# Fitting a minibinder to a DUF732 protein

This site poses a problem of mixed chemistry. Its helices expose alanines and larger hydrophobic side chains, with charged and polar groups close by, and a binder has to accommodate both. The target is a DUF732 domain-containing protein from Streptacidiphilus pinicola, possibly just one domain of it.

Target sequence: MVSSASESADSRFLAQLRAVGAIPQSETQRFSPKESSDAQLLAIGHEACAYLQGHKPADVLGLLQKTGWSTHDSTVVILAAAQPDALCPGQTKAVEAWIHAATGS

The binder has 81 residues and meets the target mainly through two helices.

Starting sequence: PDAAADLTPEQRRELRAVLEELLRDYRAAQRHLREIERRARAAGQSIFDDDPGGFTAEEVRNTLTAIAFTPRVLRAAGMIP

A model of the two together, with the target as the first chain:
Amino acid sequence: MVSSASESADSRFLAQLRAVGAIPQSETQRFSPKESSDAQLLAIGHEACAYLQGHKPADVLGLLQKTGWSTHDSTVVILAAAQPDALCPGQTKAVEAWIHAATGS
Amino acid sequence: PDAAADLTPEQRRELRAVLEELLRDYRAAQRHLREIERRARAAGQSIFDDDPGGFTAEEVRNTLTAIAFTPRVLRAAGMIP
């Protein structure tokens, strides 16, 4: 039996961050393998998901910033973690409401 | 409509700046994918072959993932159709 269930959600989250990390104009981000291991990225992603259970996304951004993650990286972690097939799909609607709040008014 | 009331002006600017950076990244990834596809086709390849058009498989996967991830976010932001 090959490992499959947590692998696919974890793998999608990681792939999303690694894709952002491969974009040259985002050179200050911490998503490349030389800046952060898979374990470090998964840890911050699960931390974001845990915070989202009790806080609004804008407040979770602040909490991640306090742990030393930039505004850009904290935001991308939240967005990637809450994708429908990633770490916390139950948070997708809250995160999309956050996006709408910043742009829809 | 009711979600718009909860952010400070600073929080709105902060998130919008990141979304605009993601929009730039999305458009760059689309251009890169079109180039990969063009070169792969010229070589009789698919983008799913090893080293399509001379690009590494990792580079192709990252481009495809950026295109797959970002559009849902950008549509929610009203930045793409």
């Amino acid at each position: 039996m090959v490992s499959s269930a947590s692998e696919s959600a974890d793998s999608r989250f990681l792939a999303q961050l690694r894709a952002v990390g491969a974009i040259p104009q985002s050179e200050t981000q911490r998503f490349s393998p030389k800046e952060s291991s898979d374990a470090q990225l998964l840890a911050i992603g699960h931390e974001a998901c845990a915070y989202l259970q009790g806080h609004k996304p804008a407040d979770v951004l602040g909490l991640l910033q306090k742990t030393g993650w930039s505004t850009h990286d904290s935001t991308v972690v939240i967005l990637a973690a809450a994708q429908p097939d990633a770490l916390c799909p139950g948070q997708t609607k809250a995160v999309e409401a956050w996006i709408h709040a910043a742009t829809g008014s | 409509p009711d979600a718009a009331a909860d952010l400070t002006p600073e929080q709105r600017r902060e998130l919008r700046a990141v979304l605009e950076e993601l929009l730039r990244d999305y458009r760059a990834a689309q251009r890169h994918l079109r180039e990969i596809e063009r070169r792969a086709r010229a070589a009789g390849q698919s983008i799913f072959d090893d080293d399509p058009g001379g690009f590494t498989a990792e580079e192709v996967r990252n481009t495809l993932t950026a295109i797959a991830f970002t559009p849902r976010v950008l549509r929610a932001a009203g930045m793409i159709p």

Each candidate makes one or more swaps in the reference, the best design so far. All structures and binding outcomes here are computed, not measured.

1. What does A77->V/M79->F do near the binder's C terminus? A77, on helix 2, makes a backbone hydrogen bond to target T103, while loop residue M79 has no steady partner. Computed binding goes down sharply. V77 lies against target I99 and T103, and F79 also reaches T103. The added contacts do not explain the loss, though β-branched valine may suit the helix less well than alanine.

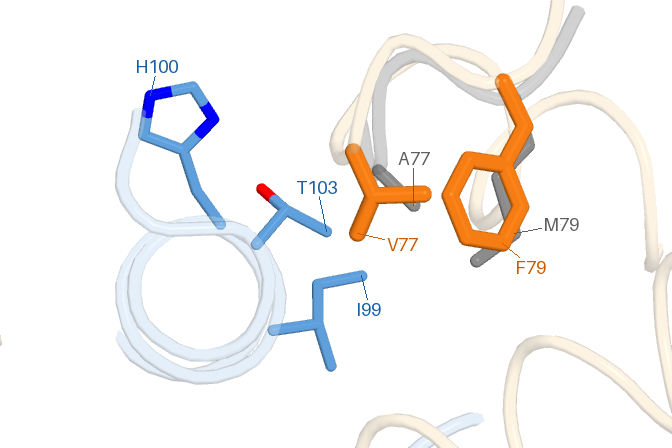
A77->V/M79->F beside target I99, H100 and T103, with old side chains gray, new ones orange and target residues blue. Dashes in these pictures mark polar contacts in a single prediction; a bond that most other predictions lack is treated as absent in the text.

2. How does A3->P fare in the N-terminal loop, where alanine rests on target A97? It is predicted to be tolerated, without a gain, so the starting design remains the reference. Proline only grazes target K56 and P57, perhaps too lightly to matter here.

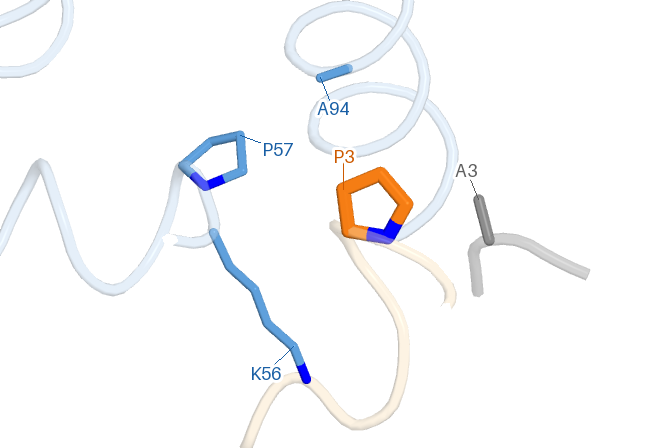
A3->P near target K56, P57 and A94, with the old binder laid onto the new pose.

3. What happens with R72->Y, replacing a helix 2 arginine that touches target P84 and forms a salt bridge with target E96? The candidate ranks lower. Tyrosine meets target Q83 and P84 but carries no charge, so the missing salt bridge is a likely cause.

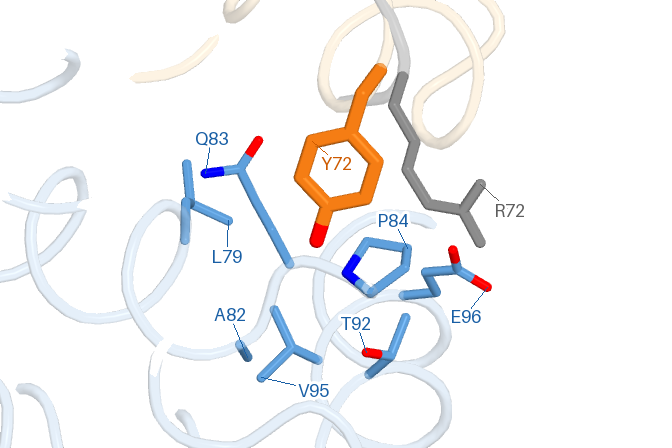
R72->Y among target residues including Q83, P84 and E96.

4. Does E21->S/D51->P matter? E21, on helix 1, leans on target H72, and loop residue D51 makes no lasting contact. Predicted binding is stronger, and this becomes the reference. S21 just brushes target E27 and H72, while P51 stays off the interface. Binder R24 gains a salt bridge to target E27, and binder R72 bonds with target Q83 and D85. Removing an acid near target E27 may relieve repulsion, though neither swap is tested alone.

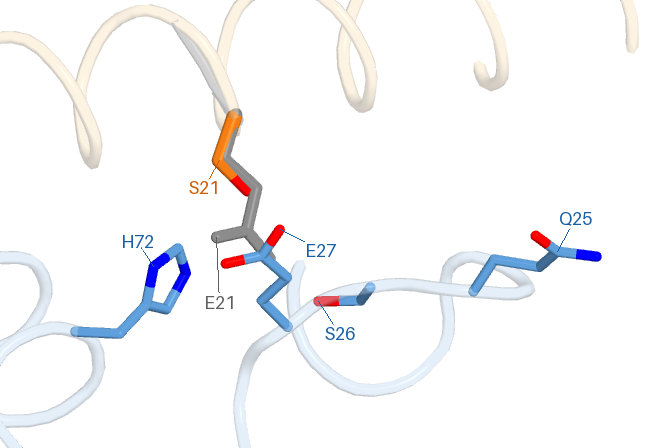
E21->S beside target Q25, S26, E27 and H72.

5. What comes of A3->Y/Q11->M/L15->W? A3 now contacts target K56. On helix 1, Q11 skims target A58, and L15 sits against target W98 and A102. The combination is predicted to be severely damaging. No reliable pose emerges, so contacts cannot say which swap is responsible.

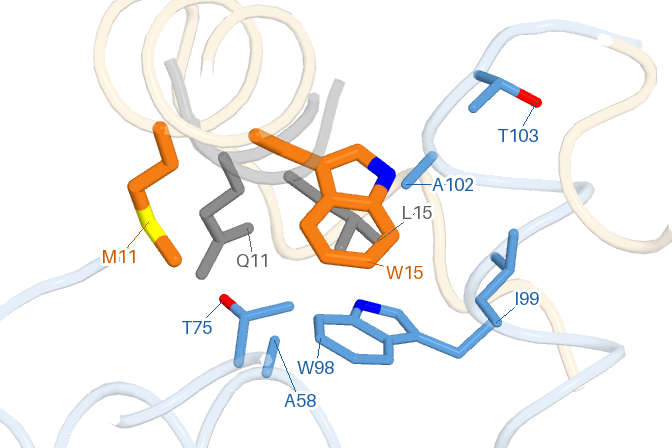
L15->W/Q11->M with target residues including A58, W98 and A102.

6. How does R12->K/F69->L/A76->N play out across both helices? Binder R12 hydrogen-bonds to the backbone of target A101 and touches A102. F69 spans target Q16, V20, A80 and Q83, and A76 meets target I99 and H100. The candidate is far inferior by the score. K12 loses the hydrogen bond, L69 keeps only target Q16, and N76 trades target I99 for E96. Losing the broad aromatic ring is one plausible cost among several.

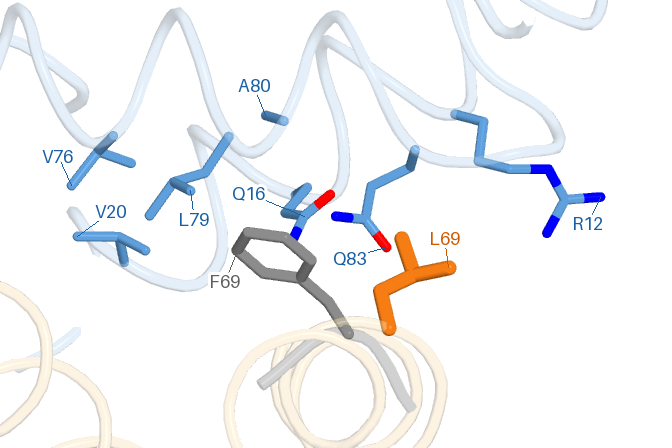
F69->L amid target residues including Q16, V20, A80 and Q83.

7. What about D6->R, a charge reversal in the loop where aspartate lightly touches target K56? Computed binding holds level, and the swap is not kept. Arginine finds no steady partner, suggesting that little depends on this charge.

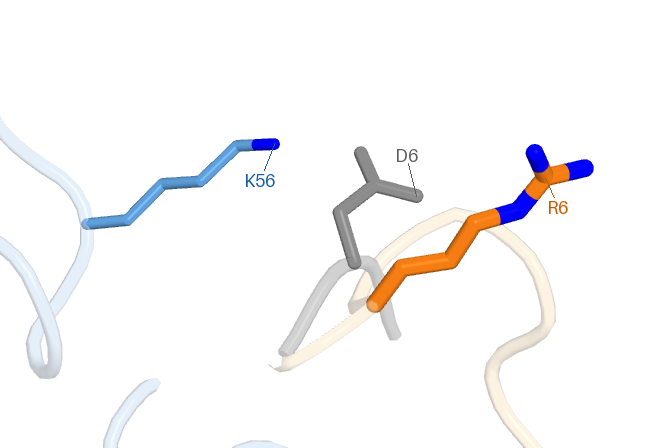
D6->R near target K56.

8. How does A3->P fare in the current reference, where alanine lies against target K56? It ranks higher and is carried forward. Proline itself hardly reaches that lysine, but binder L15 and L19 gain contact with target I99. Binder A76 meets target E96 and loses its backbone bond to H100. A stiffer loop may help seat helix 1, though candidate 2 suggests that the benefit depends on the surrounding sequence.

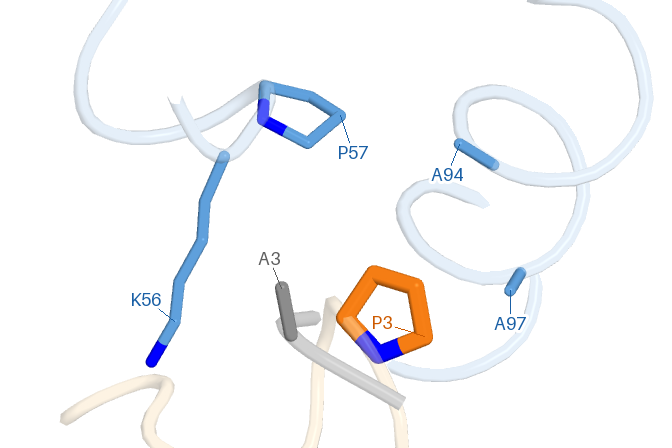
A3->P with target K56, P57, A94 and A97.

9. What follows from S21->N/N62->D? S21 is at the fringe of target E27 and H72, and N62, on helix 2, covers target A19 and A22. Predicted binding is much weaker. N21 hydrogen-bonds to target E27, which loses its salt bridge with binder R24, while D62 holds a charge against the same alanines. Either the displaced pairing or the cost of stripping water from aspartate could contribute.

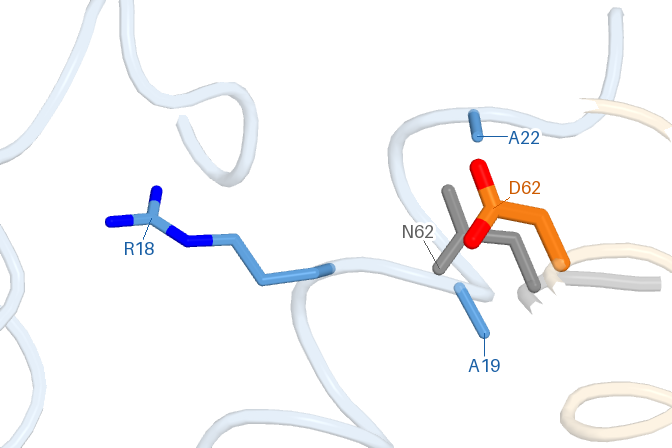
N62->D beside target R18, A19 and A22.

10. Where does L15->R/V73->W land? L15 nestles against target W98, I99 and A102, and V73, on helix 2, touches target L79. It ranks far lower. R15 hydrogen-bonds to the backbone of target W98 but leaves I99, and W73 spreads across target L79, A82, Q83, V95 and E96. A charge in a hydrophobic patch, or a bulky ring shifting the helices, may outweigh the new contacts.

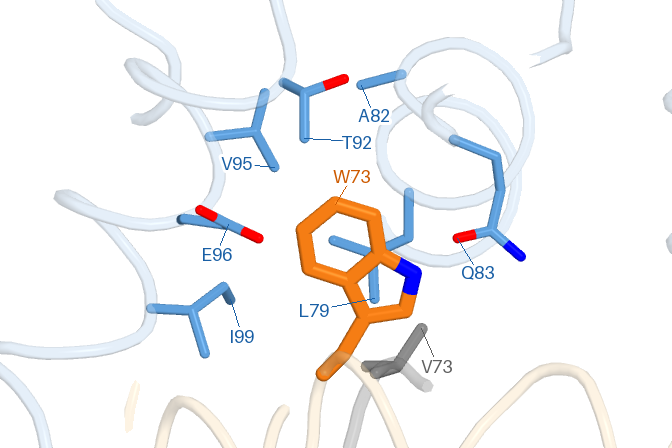
V73->W among target residues including L79, Q83, V95 and E96.

11. How does helix 1 take R24->D/D25->E/A29->Q? R24 pairs with target E27, D25 rests on target I23, and A29 grazes that isoleucine. Computed binding goes down steeply. E25 adds a hydrogen bond to target H72 and Q29 settles on target I23, but the salt bridge disappears, and binder L15 and L19 leave target I99. Putting an acid in place of target E27's positive partner is a reasonable suspect.

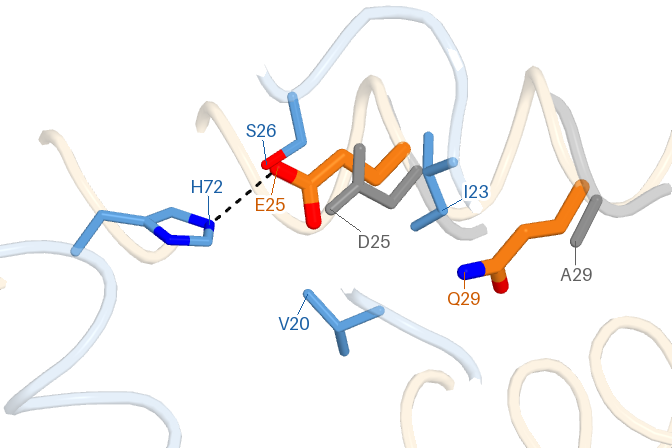
D25->E/A29->Q near target V20, I23, S26 and H72.

12. What is the effect of R16->Q/A77->I? R16, on helix 1, skims target A102 and T103, while A77 touches target I99 and makes a backbone bond to T103. The pair is predicted to be highly damaging. Binder Q16 bonds to the backbone of target A102, and I77 meets target E96, I99 and H100, yet binder N62, T65 and F69 each lose contacts. Extra bulk at position 77 may tilt helix 2, which would also fit candidate 1.

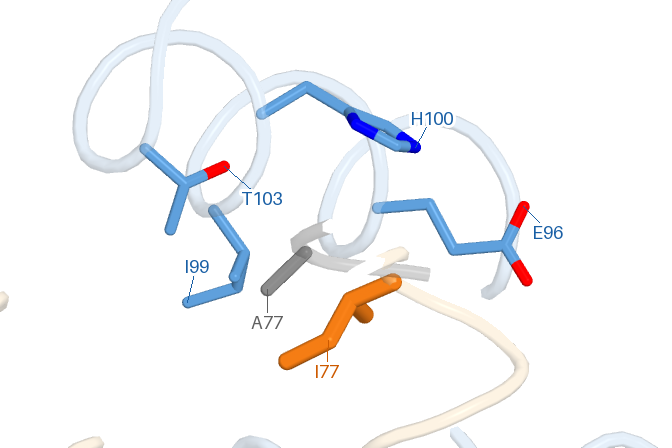
A77->I with target E96, I99, H100 and T103.

13. How does E10->A/E14->Q/T70->L compare? On helix 1, E10 has no stable partner and E14 contacts target T71. On helix 2, T70 scarcely reaches target V20. The candidate is superior by the score and becomes the reference. A10 stays free, Q14 keeps target T71, and L70 now rests on target V20. Binder L22 also meets target V76. Better hydrophobic coverage and less negative charge could both help, but their effects are not separated.

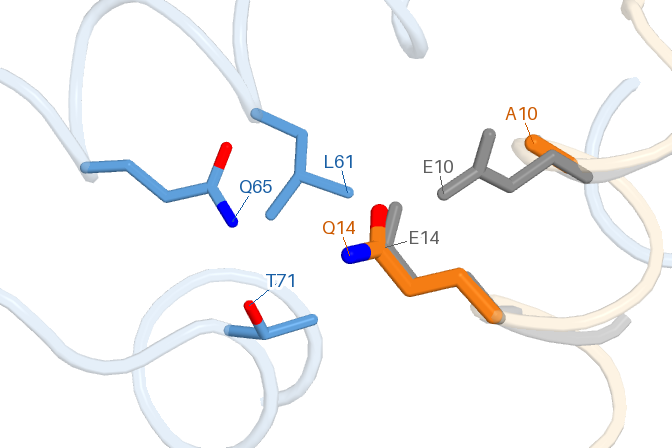
E14->Q/E10->A near target L61, Q65 and T71.

14. What does L15->W/L19->V bring? Both leucines touch target I99, and L15 also meets target W98 and A102. Predicted binding is weaker. W15 keeps those partners, V19 moves to target T103, and binder L70 loses target V20. Binder R72 trades target Q83 and D85 for E96. Redistributing bulk on helix 1 may disturb the seating of helix 2.

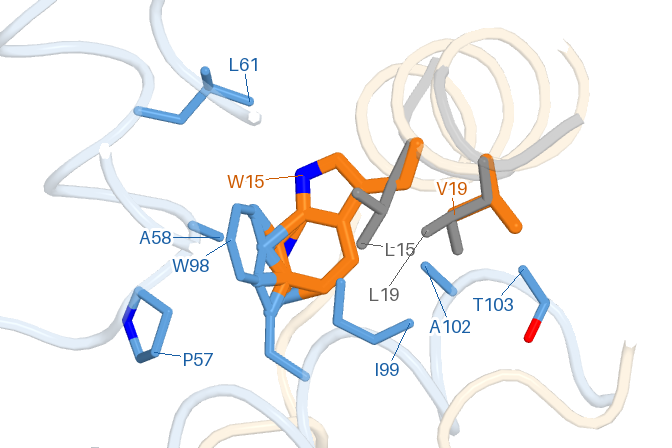
L15->W/L19->V among target residues including W98, I99, A102 and T103.

15. Does D2->P make a difference, at a loop position that only brushes target A97? The rank is essentially unchanged, and the reference stays. Proline makes only glancing contact with target S105, consistent with a peripheral role.

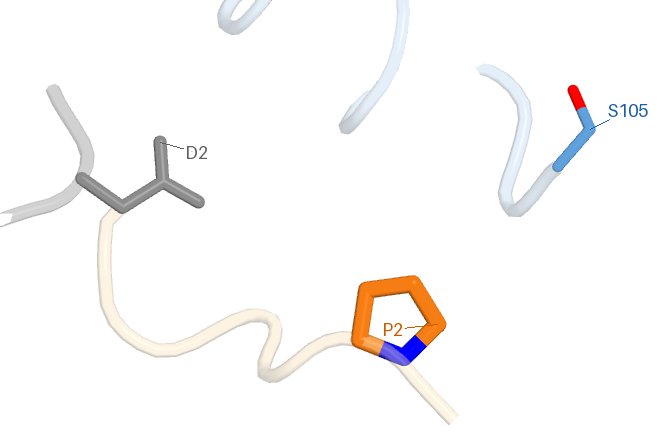
D2->P near target S105, with the old binder laid onto the new pose.

16. What results from D6->T/L15->P? D6 now forms a salt bridge with target K56, and L15 lies against target W98, I99 and A102. The pair is predicted to be tolerated but is not adopted. T6 loses the bridge, while P15 retains target W98 and A102. Proline usually strains a helix, so new contacts from binder L7, Q11 and V18 may be compensating.

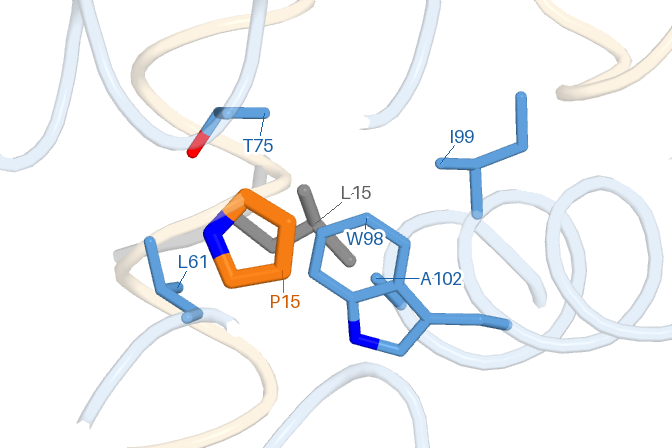
L15->P with target residues including W98, I99 and A102.

17. How does the loop respond to A4->D, where alanine leans on target W98? Computed binding stays about the same, so the reference stands. Aspartate just grazes target A101, and binder L7 picks up target A102, perhaps offsetting the lost contact.

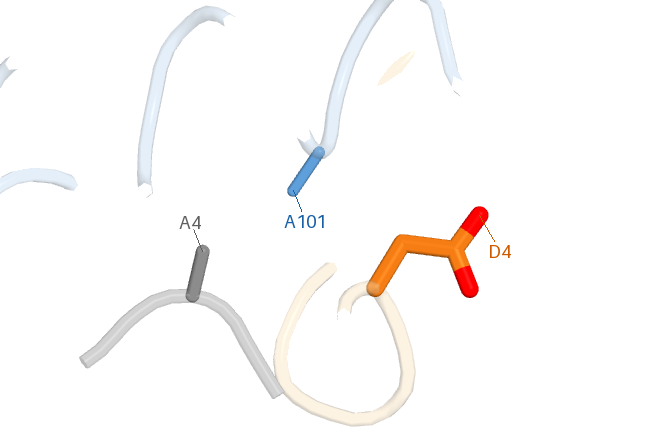
A4->D near target A101, with the old binder laid onto the new pose.

The best design is candidate 13, which carries A3->P/E10->A/E14->Q/E21->S/D51->P/T70->L. It ranks far higher than the start, and its interface is modelled with confidence.

Final sequence: PDPAADLTPAQRRQLRAVLESLLRDYRAAQRHLREIERRARAAGQSIFDDPPGGFTAEEVRNTLTAIAFLPRVLRAAGMIP

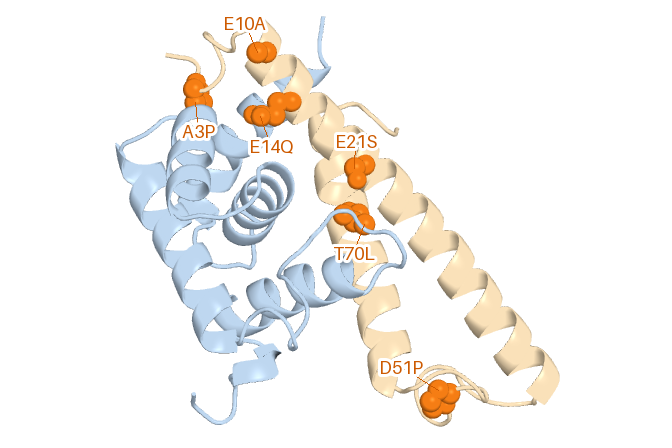
The whole final complex, with the target pale blue, the binder pale orange and side chains that differ from the start as orange spheres.

The predictions favor hydrophobic side chains along both binder helices. On helix 1, L15 and L19 cover the patch formed by target W98, I99 and A102, while V18 and L22 reach target T75 and V76. On helix 2, aromatic F69 spans target V20, L79 and A80, supported by L70 and V73, and a small A77 fits beside target I99.

Around this core, they favor binder R24 opposite target E27, binder R72 within reach of target D85 or E96, and binder R12 at the backbone of target A101. Neutral residues at binder positions 14, 21 and 62 accompany the best results. The N-terminal loop accepts varied single swaps, with P3 predicted to be advantageous in one background.

The predictions argue against giving up the charge of binder R72. With less certainty, because the swaps come in groups, they also disfavor shrinking binder F69, placing acids at binder positions 24 or 62, and enlarging positions 15, 73 or 77, even when the bigger side chain touches more of the target.